# Editing a nanobody against a bacterial phage tail assembly protein

Target, a phage tail assembly protein: MEKITLEYPVEIDGQNYGELSMRRPVLRDMLIAEQKGGSDLKKESVTFSNLCEVTPEIIQALDMKDYKKLQAVYSGFLS

Starting nanobody, numbered sequentially like the target: QVQLVESGGGLVQAGGSLRLSCAASRSWILIKNMGWYRQAPGKQRELVADISLDGSTNYADSVKGRFTIARDNAKNTAYLQMNSLKPEDTAVYYCNAEIVTLIRRELWGQGTQVTVSS

A model of the two together, with the target as the first chain:
Amino acid sequence: MEKITLEYPVEIDGQNYGELSMRRPVLRDMLIAEQKGGSDLKKESVTFSNLCEVTPEIIQALDMKDYKKLQAVYSGFLS
Amino acid sequence: QVQLVESGGGLVQAGGSLRLSCAASRSWILIKNMGWYRQAPGKQRELVADISLDGSTNYADSVKGRFTIARDNAKNTAYLQMNSLKPEDTAVYYCNAEIVTLIRRELWGQGTQVTVSS
């Protein structure tokens, strides 16, 4: 798992998130994303919620600077 | 669908300058690498320059010192400044980008003609 420190923490339902942890993706994660469909952005963000083991609401509330950190970590898994 | 939008080519006299631009059609997408390849008639496509997300650059020997590549990450746009142009720089220039949207993908622009007259 890789840790991502949030520059702009998220608070949802009284819970404060200052850090996320992302597991490495496996092929099943890609198959699930394709089955769900939707835009590329929706597929990516839902996949990140699964990889970080949080609800999609948490990912949707991220500052884009922090969202791009998730993208960078994810991309690193594929290199 | 994410596309690369190219501009800036044309006809110029030897010793002149041109600036190419290449922008991704979506700002939210992560672009790992951006750059240009060129292909003259009857020749193989060759790397001209590329730039990584962290700003590291790579240039073909034939263009070092004359061409400069830069990127604006906020706009997902790369620029190729081409100075001291020579007739041998005449080619179609293709923007290329490596993107990651769940899988790694490579995108190509449609190509921009650059013609350097003597």

All structures and binding outcomes here are computed predictions, and none comes from an experiment.

## Step 1: W28Y

If W28Y were made, binding to the target would probably be compromised. Trp28, in the binder's CDR1, rests against target Asp40 and Leu41, and its backbone hydrogen-bonds to target Gln71. The tyrosine variant cannot be placed reliably, so its contacts are unknown, but a single ring may cover this surface less well than the broad indole.

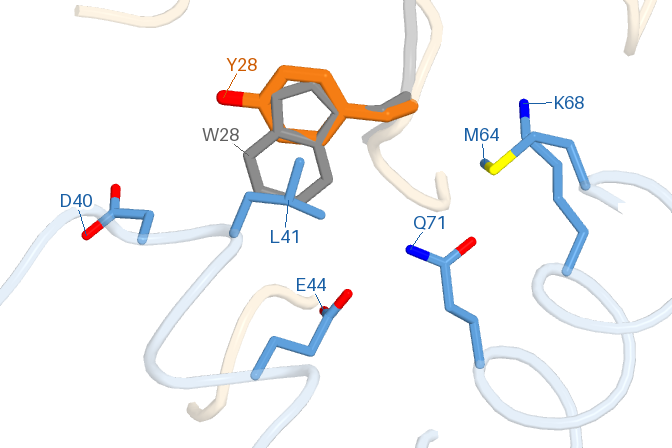
W28Y near target Asp40, Leu41 and Gln71, with the old side chain gray, the new one orange and target residues blue. These views use one predicted model apiece and draw its polar contacts as dashes; only those that persist from model to model count as bonds in the text.

## Step 2: L102K

Predicted binding strength for the L102K variant is far lower than for the running best. The binder's Leu102, in CDR3, nestles among target Lys43, Glu44, Thr47 and Tyr74, with a backbone hydrogen bond to Tyr74. Lysine yields no dependable model. Charged residues such as Lys43 and Glu44 also offer nonpolar stems, which plausibly suit leucine better than they suit another charge.

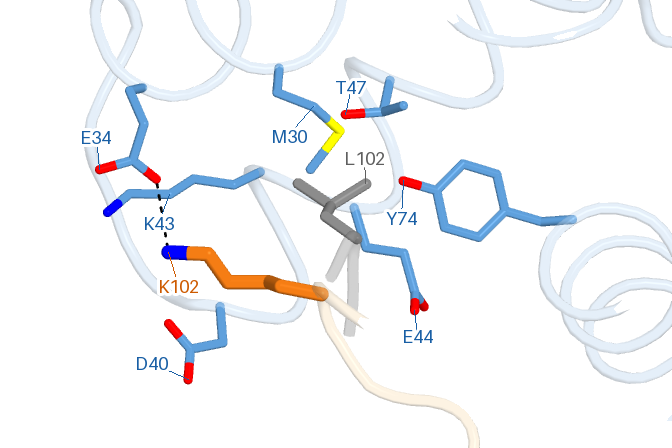
L102K amid target Lys43, Glu44, Thr47 and Tyr74.

## Step 3: L30V

With L30V applied, binding is predicted to be reduced. The binder's Leu30, in CDR1, lies against target Gln71. Valine is shorter and may not reach as well, though this variant's placement is too uncertain to tell.

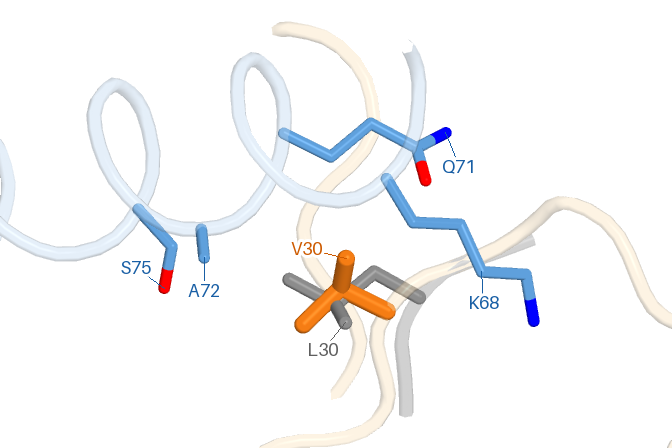
L30V beside target Gln71, Ala72 and Ser75.

## Step 4: V100K/L102F

If V100K/L102F were made, binding would probably be severely compromised. The binder's Val100, in CDR3, leans on target Tyr74 and Ser75. The pair puts a charge there and a rigid ring in place of Leu102. No trustworthy complex emerges, and either edit could be responsible.

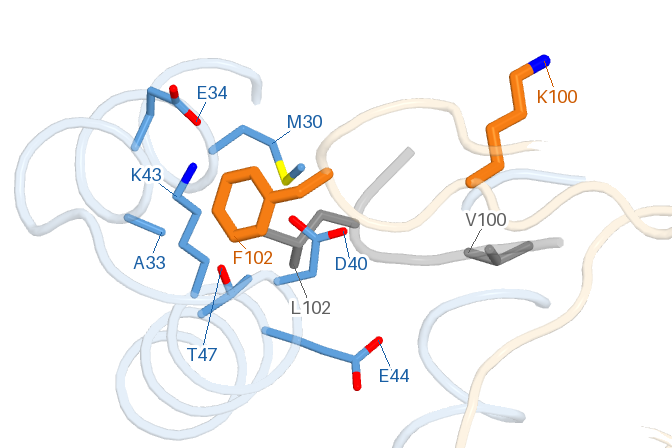
V100K/L102F, shown with target Asp40, Lys43, Glu44 and Thr47.

## Step 5: L30H

Predicted binding strength for the L30H variant is higher than for the running best. Where leucine met only target Gln71, histidine also covers Ala72 and Ser75. Its flat, polar ring seems well suited to this partly polar helix face. The gain comes even though binder Lys32 loses its hydrogen bond to Ser75 and binder Leu102 eases off target Tyr74. L30H is carried forward.

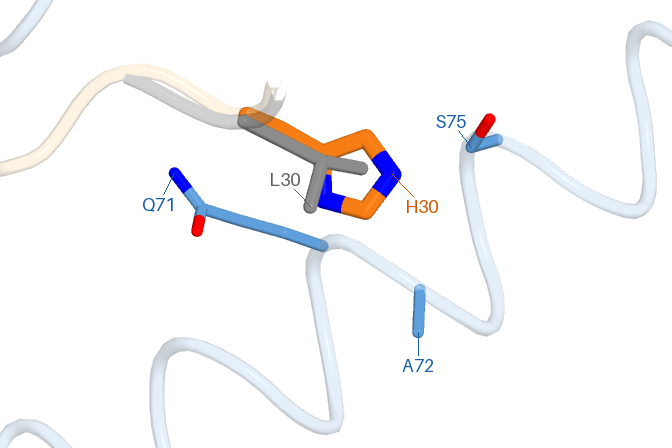
L30H against target Gln71, Ala72 and Ser75.

## Step 6: R105E

With R105E applied, binding is expected to weaken. The binder's Arg105, in CDR3, forms a salt bridge with target Asp40 in the starting design and only grazes it in the running best. Glutamate makes no lasting contact, and the backbone hydrogen bond from binder Ser27 to target Lys68 disappears. A negative charge near Asp40 is probably unwelcome.

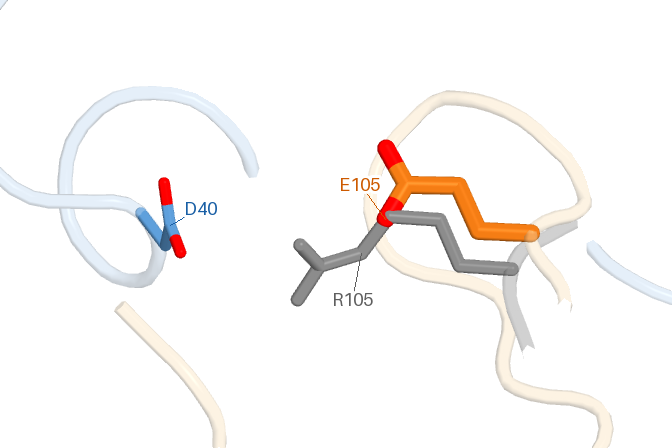
R105E near target Asp40.

## Step 7: L102W/R104H

If L102W/R104H were made, binding would probably suffer. Tryptophan keeps the backbone bond to target Tyr74 and the contact with Lys43, but trades Glu44 and Thr47 for Met30, Ala33 and Glu34. The binder's Arg104 brushes target Ser75, Leu78 and Ser79, whereas histidine finds no stable partner. The indole may be too large for leucine's niche, but the two effects cannot be separated.

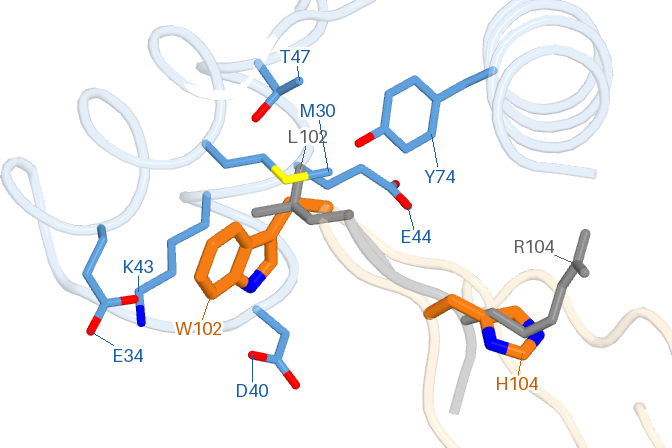
L102W/R104H, shown with target Met30, Glu34, Lys43, Glu44, Thr47 and Tyr74.

## Step 8: L102R

Binding strength for the L102R variant is computed to be far below that of the running best. Leucine's contacts with target Lys43, Glu44 and Thr47 give way to a model too uncertain to read. As with lysine, a long, positive side chain appears to fit poorly, despite the nearby Glu44.

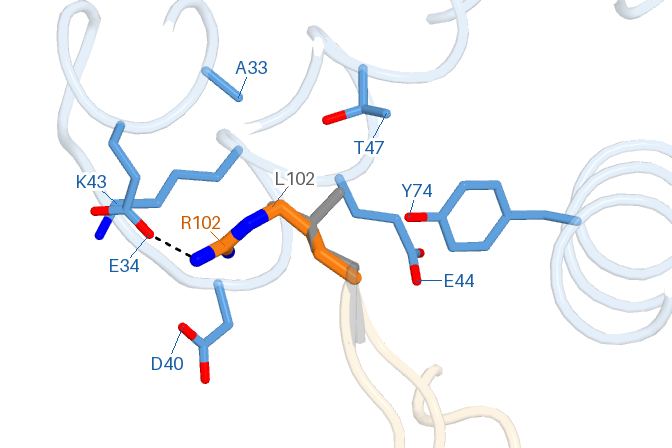
L102R amid target Lys43, Glu44, Thr47 and Tyr74.

## Step 9: T101S

With T101S applied, predicted binding is roughly maintained. The binder's Thr101, in CDR3, sits against target Asp40, while serine only skims Asp40 and Glu44. Threonine's methyl group apparently contributes little. The running best keeps threonine.

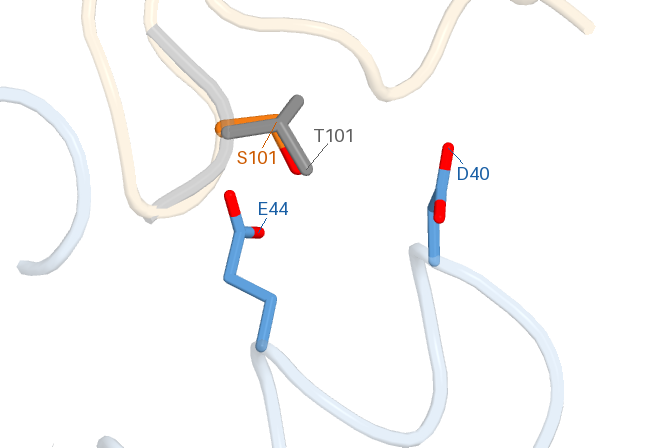
T101S beside target Asp40 and Glu44.

## Step 10: T101I

If T101I were made, binding would probably be improved. Isoleucine rests on target Asp40 just as threonine does, so the contacts do not explain the gain. It keeps threonine's branched shape while replacing the hydroxyl with a larger nonpolar group, which may bury more surface. T101I joins the running best.

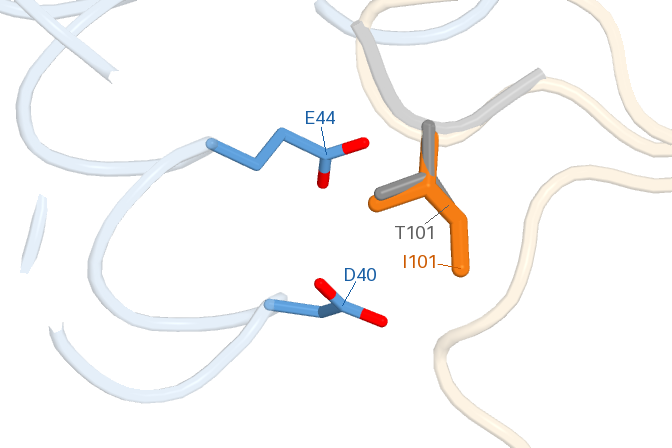
T101I beside target Asp40 and Glu44.

## Step 11: K32E/I103L

Predicted binding strength for the K32E/I103L variant exceeds that of the running best. In CDR1, Lys32 is by now only loosely touching target Ser75 and Ser79. Glutamate hydrogen-bonds to Ser75, while binder His30 gives up its own hydrogen bond to that residue. In CDR3, Ile103 grazes target Leu78, and leucine grazes both Leu78 and Met30. A carboxylate is a good acceptor for a serine hydroxyl, but neither edit is tested alone, so neither can claim the gain. Both are carried forward.

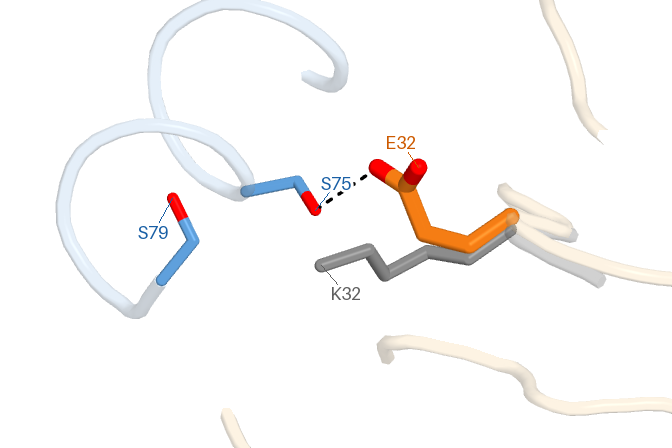
The K32E edit of this pair, near target Ser75 and Ser79.

## Step 12: V100N

With V100N applied, binding is expected to fall sharply. Asparagine keeps valine's contact with target Tyr74, reaches Leu78 and hydrogen-bonds to Ser75, and binder Arg104 gains a salt bridge to target Asp40. However, binder Leu102 shifts from target Glu44 and Thr47 toward Ala33 and Glu34, and binder His30 loses its hold on Ser75. The new polar contacts seem not to repay this rearrangement.

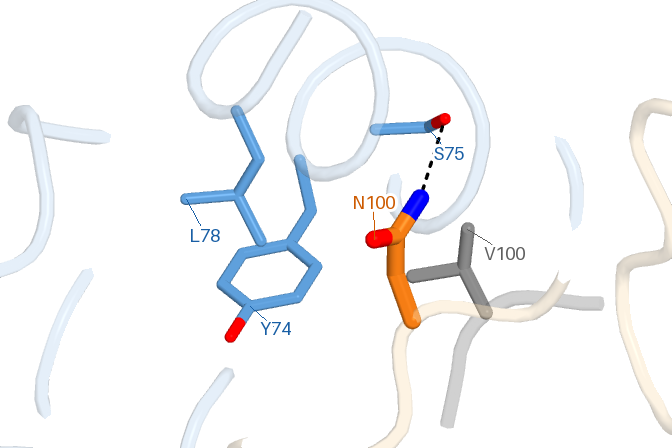
V100N beside target Tyr74, Ser75 and Leu78.

## Step 13: I101Y

If I101Y were made, binding would probably be weakened. Tyrosine retains isoleucine's contact with target Asp40, adds a hydrogen bond to it and reaches Glu44. Binder Val100 and Arg104 also engage target Ser75. Yet binder Leu102 slides from target Lys43 and Glu44 toward Ala33, and binder Ser27 loses its bond to target Lys68. The ring may be crowding out the neighboring leucine.

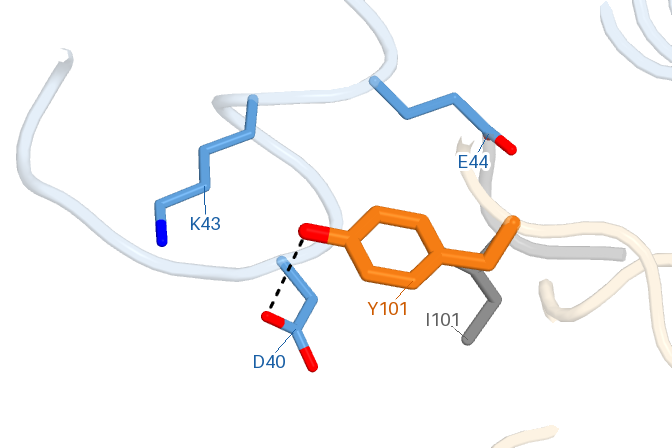
I101Y near target Asp40, Lys43 and Glu44.

## Step 14: V100I/L102P

Modelled binding strength for the V100I/L102P variant is much lower than for the running best. Ile100 adds target Ser75 to valine's contact with Tyr74. Pro102 retains a backbone bond to Tyr74, but rests only on target Met30, abandoning Lys43, Glu44 and Thr47. Binder His30 also leaves target Ala72. Emptying leucine's niche is a plausible cause, although V100I may contribute.

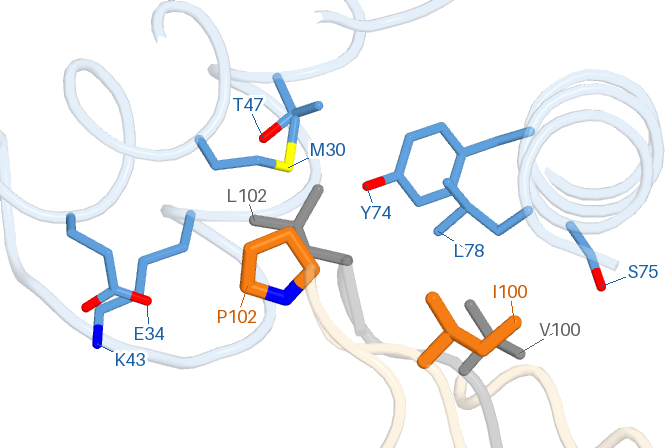
V100I/L102P, shown with target Met30, Lys43, Thr47, Tyr74 and Ser75.

## Step 15: H30S/E32I

With H30S/E32I applied, binding is predicted to be greatly reduced. Serine at binder position 30 keeps target Gln71 but lets go of Ala72 and Ser75. Isoleucine cannot replace Glu32's hydrogen bond and merely brushes Ser75. Both edits loosen CDR1's grip on the same helix, and their shares of the loss are unknown.

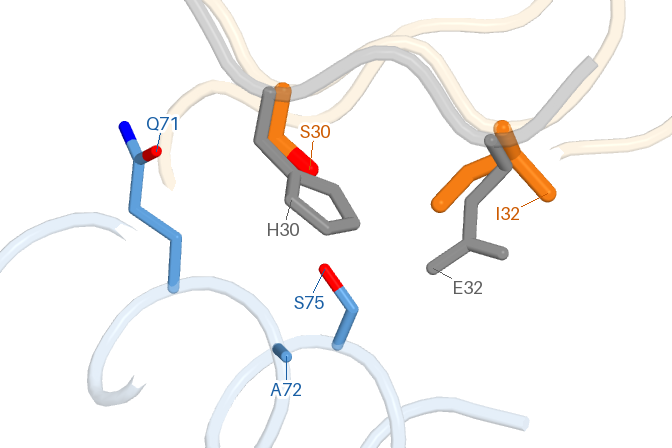
H30S/E32I along target Gln71, Ala72 and Ser75.

## Step 16: L102Y

If L102Y were made, binding would probably be badly compromised. Tyrosine stays against target Lys43 and Glu44, spreads onto Ala33, Glu34 and Asp40, and adds hydrogen bonds to Met30, Glu34 and Glu44. Binder Val100 and Ile101 gain contacts too. However, leucine's side-chain contacts with target Thr47 and Tyr74 vanish, and binder Trp28 comes away from Asp40. A longer contact list evidently need not mean a better fit.

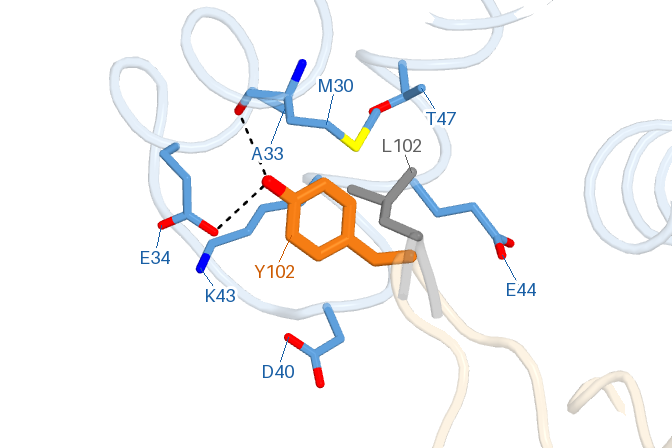
L102Y among target Met30, Ala33, Glu34, Lys43, Glu44 and Thr47.

## Step 17: L102A

Predicted binding strength for the L102A variant is far lower than for the running best. Alanine preserves the backbone bond to target Tyr74 but none of leucine's side-chain contacts. Binder Arg105 loses its salt bridge to target Asp40, while binder Arg104 gains hydrogen bonds to target Ser75. The backbone bond appears insufficient without a side chain to fill the niche.

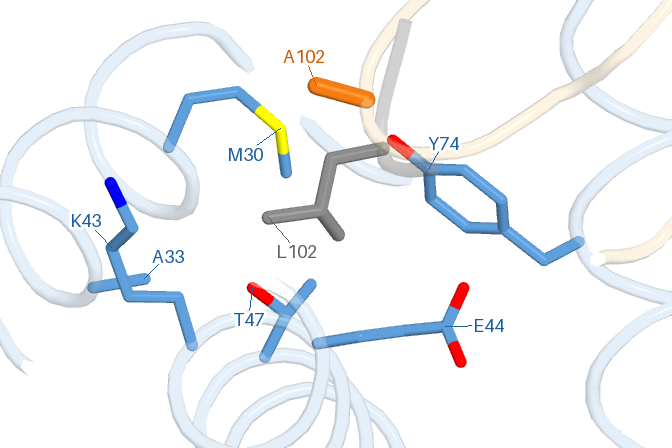
L102A amid target Lys43, Glu44, Thr47 and Tyr74.

## The final design

The best design overall carries L30H/K32E/T101I/I103L. It is predicted to bind far better than the starting nanobody, and its interface is modelled with confidence.

Final sequence: QVQLVESGGGLVQAGGSLRLSCAASRSWIHIENMGWYRQAPGKQRELVADISLDGSTNYADSVKGRFTIARDNAKNTAYLQMNSLKPEDTAVYYCNAEIVILLRRELWGQGTQVTVSS

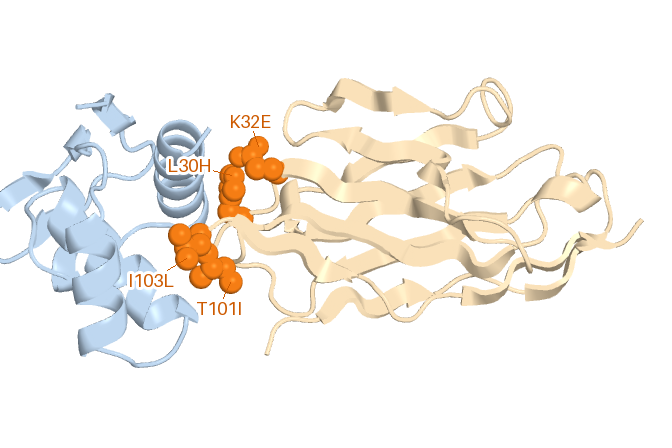
The final complex, with the target pale blue, the binder pale orange and the side chains that differ from the start as orange spheres.

## What this target wants from a binder

In CDR3, the predictions favor leucine at position 102, a medium-sized, branched, nonpolar side chain seated among target Lys43, Glu44, Thr47 and Tyr74. Every replacement tried, whether charged, aromatic or small, scores a predicted loss, alone or as part of a pair. Beside it, they favor Val100 against target Tyr74, Ile101 against target Asp40, and a positive Arg105 to pair with Asp40.

In CDR1, they favor the broad ring of Trp28 over target Asp40 and Leu41, and His30 across target Gln71, Ala72 and Ser75. Backbone hydrogen bonds tie binder Ser27 to target Lys68 and Trp28 to Gln71. Glu32, which bonds to Ser75, and CDR3's Leu103 are supported only as a pair.

The predictions argue against shrinking positions 28 or 30, placing a polar side chain at 100, a bulky ring at 101 or an acid at 105. Above all, they disfavor gaining new contacts at the cost of moving Leu102 out of its niche.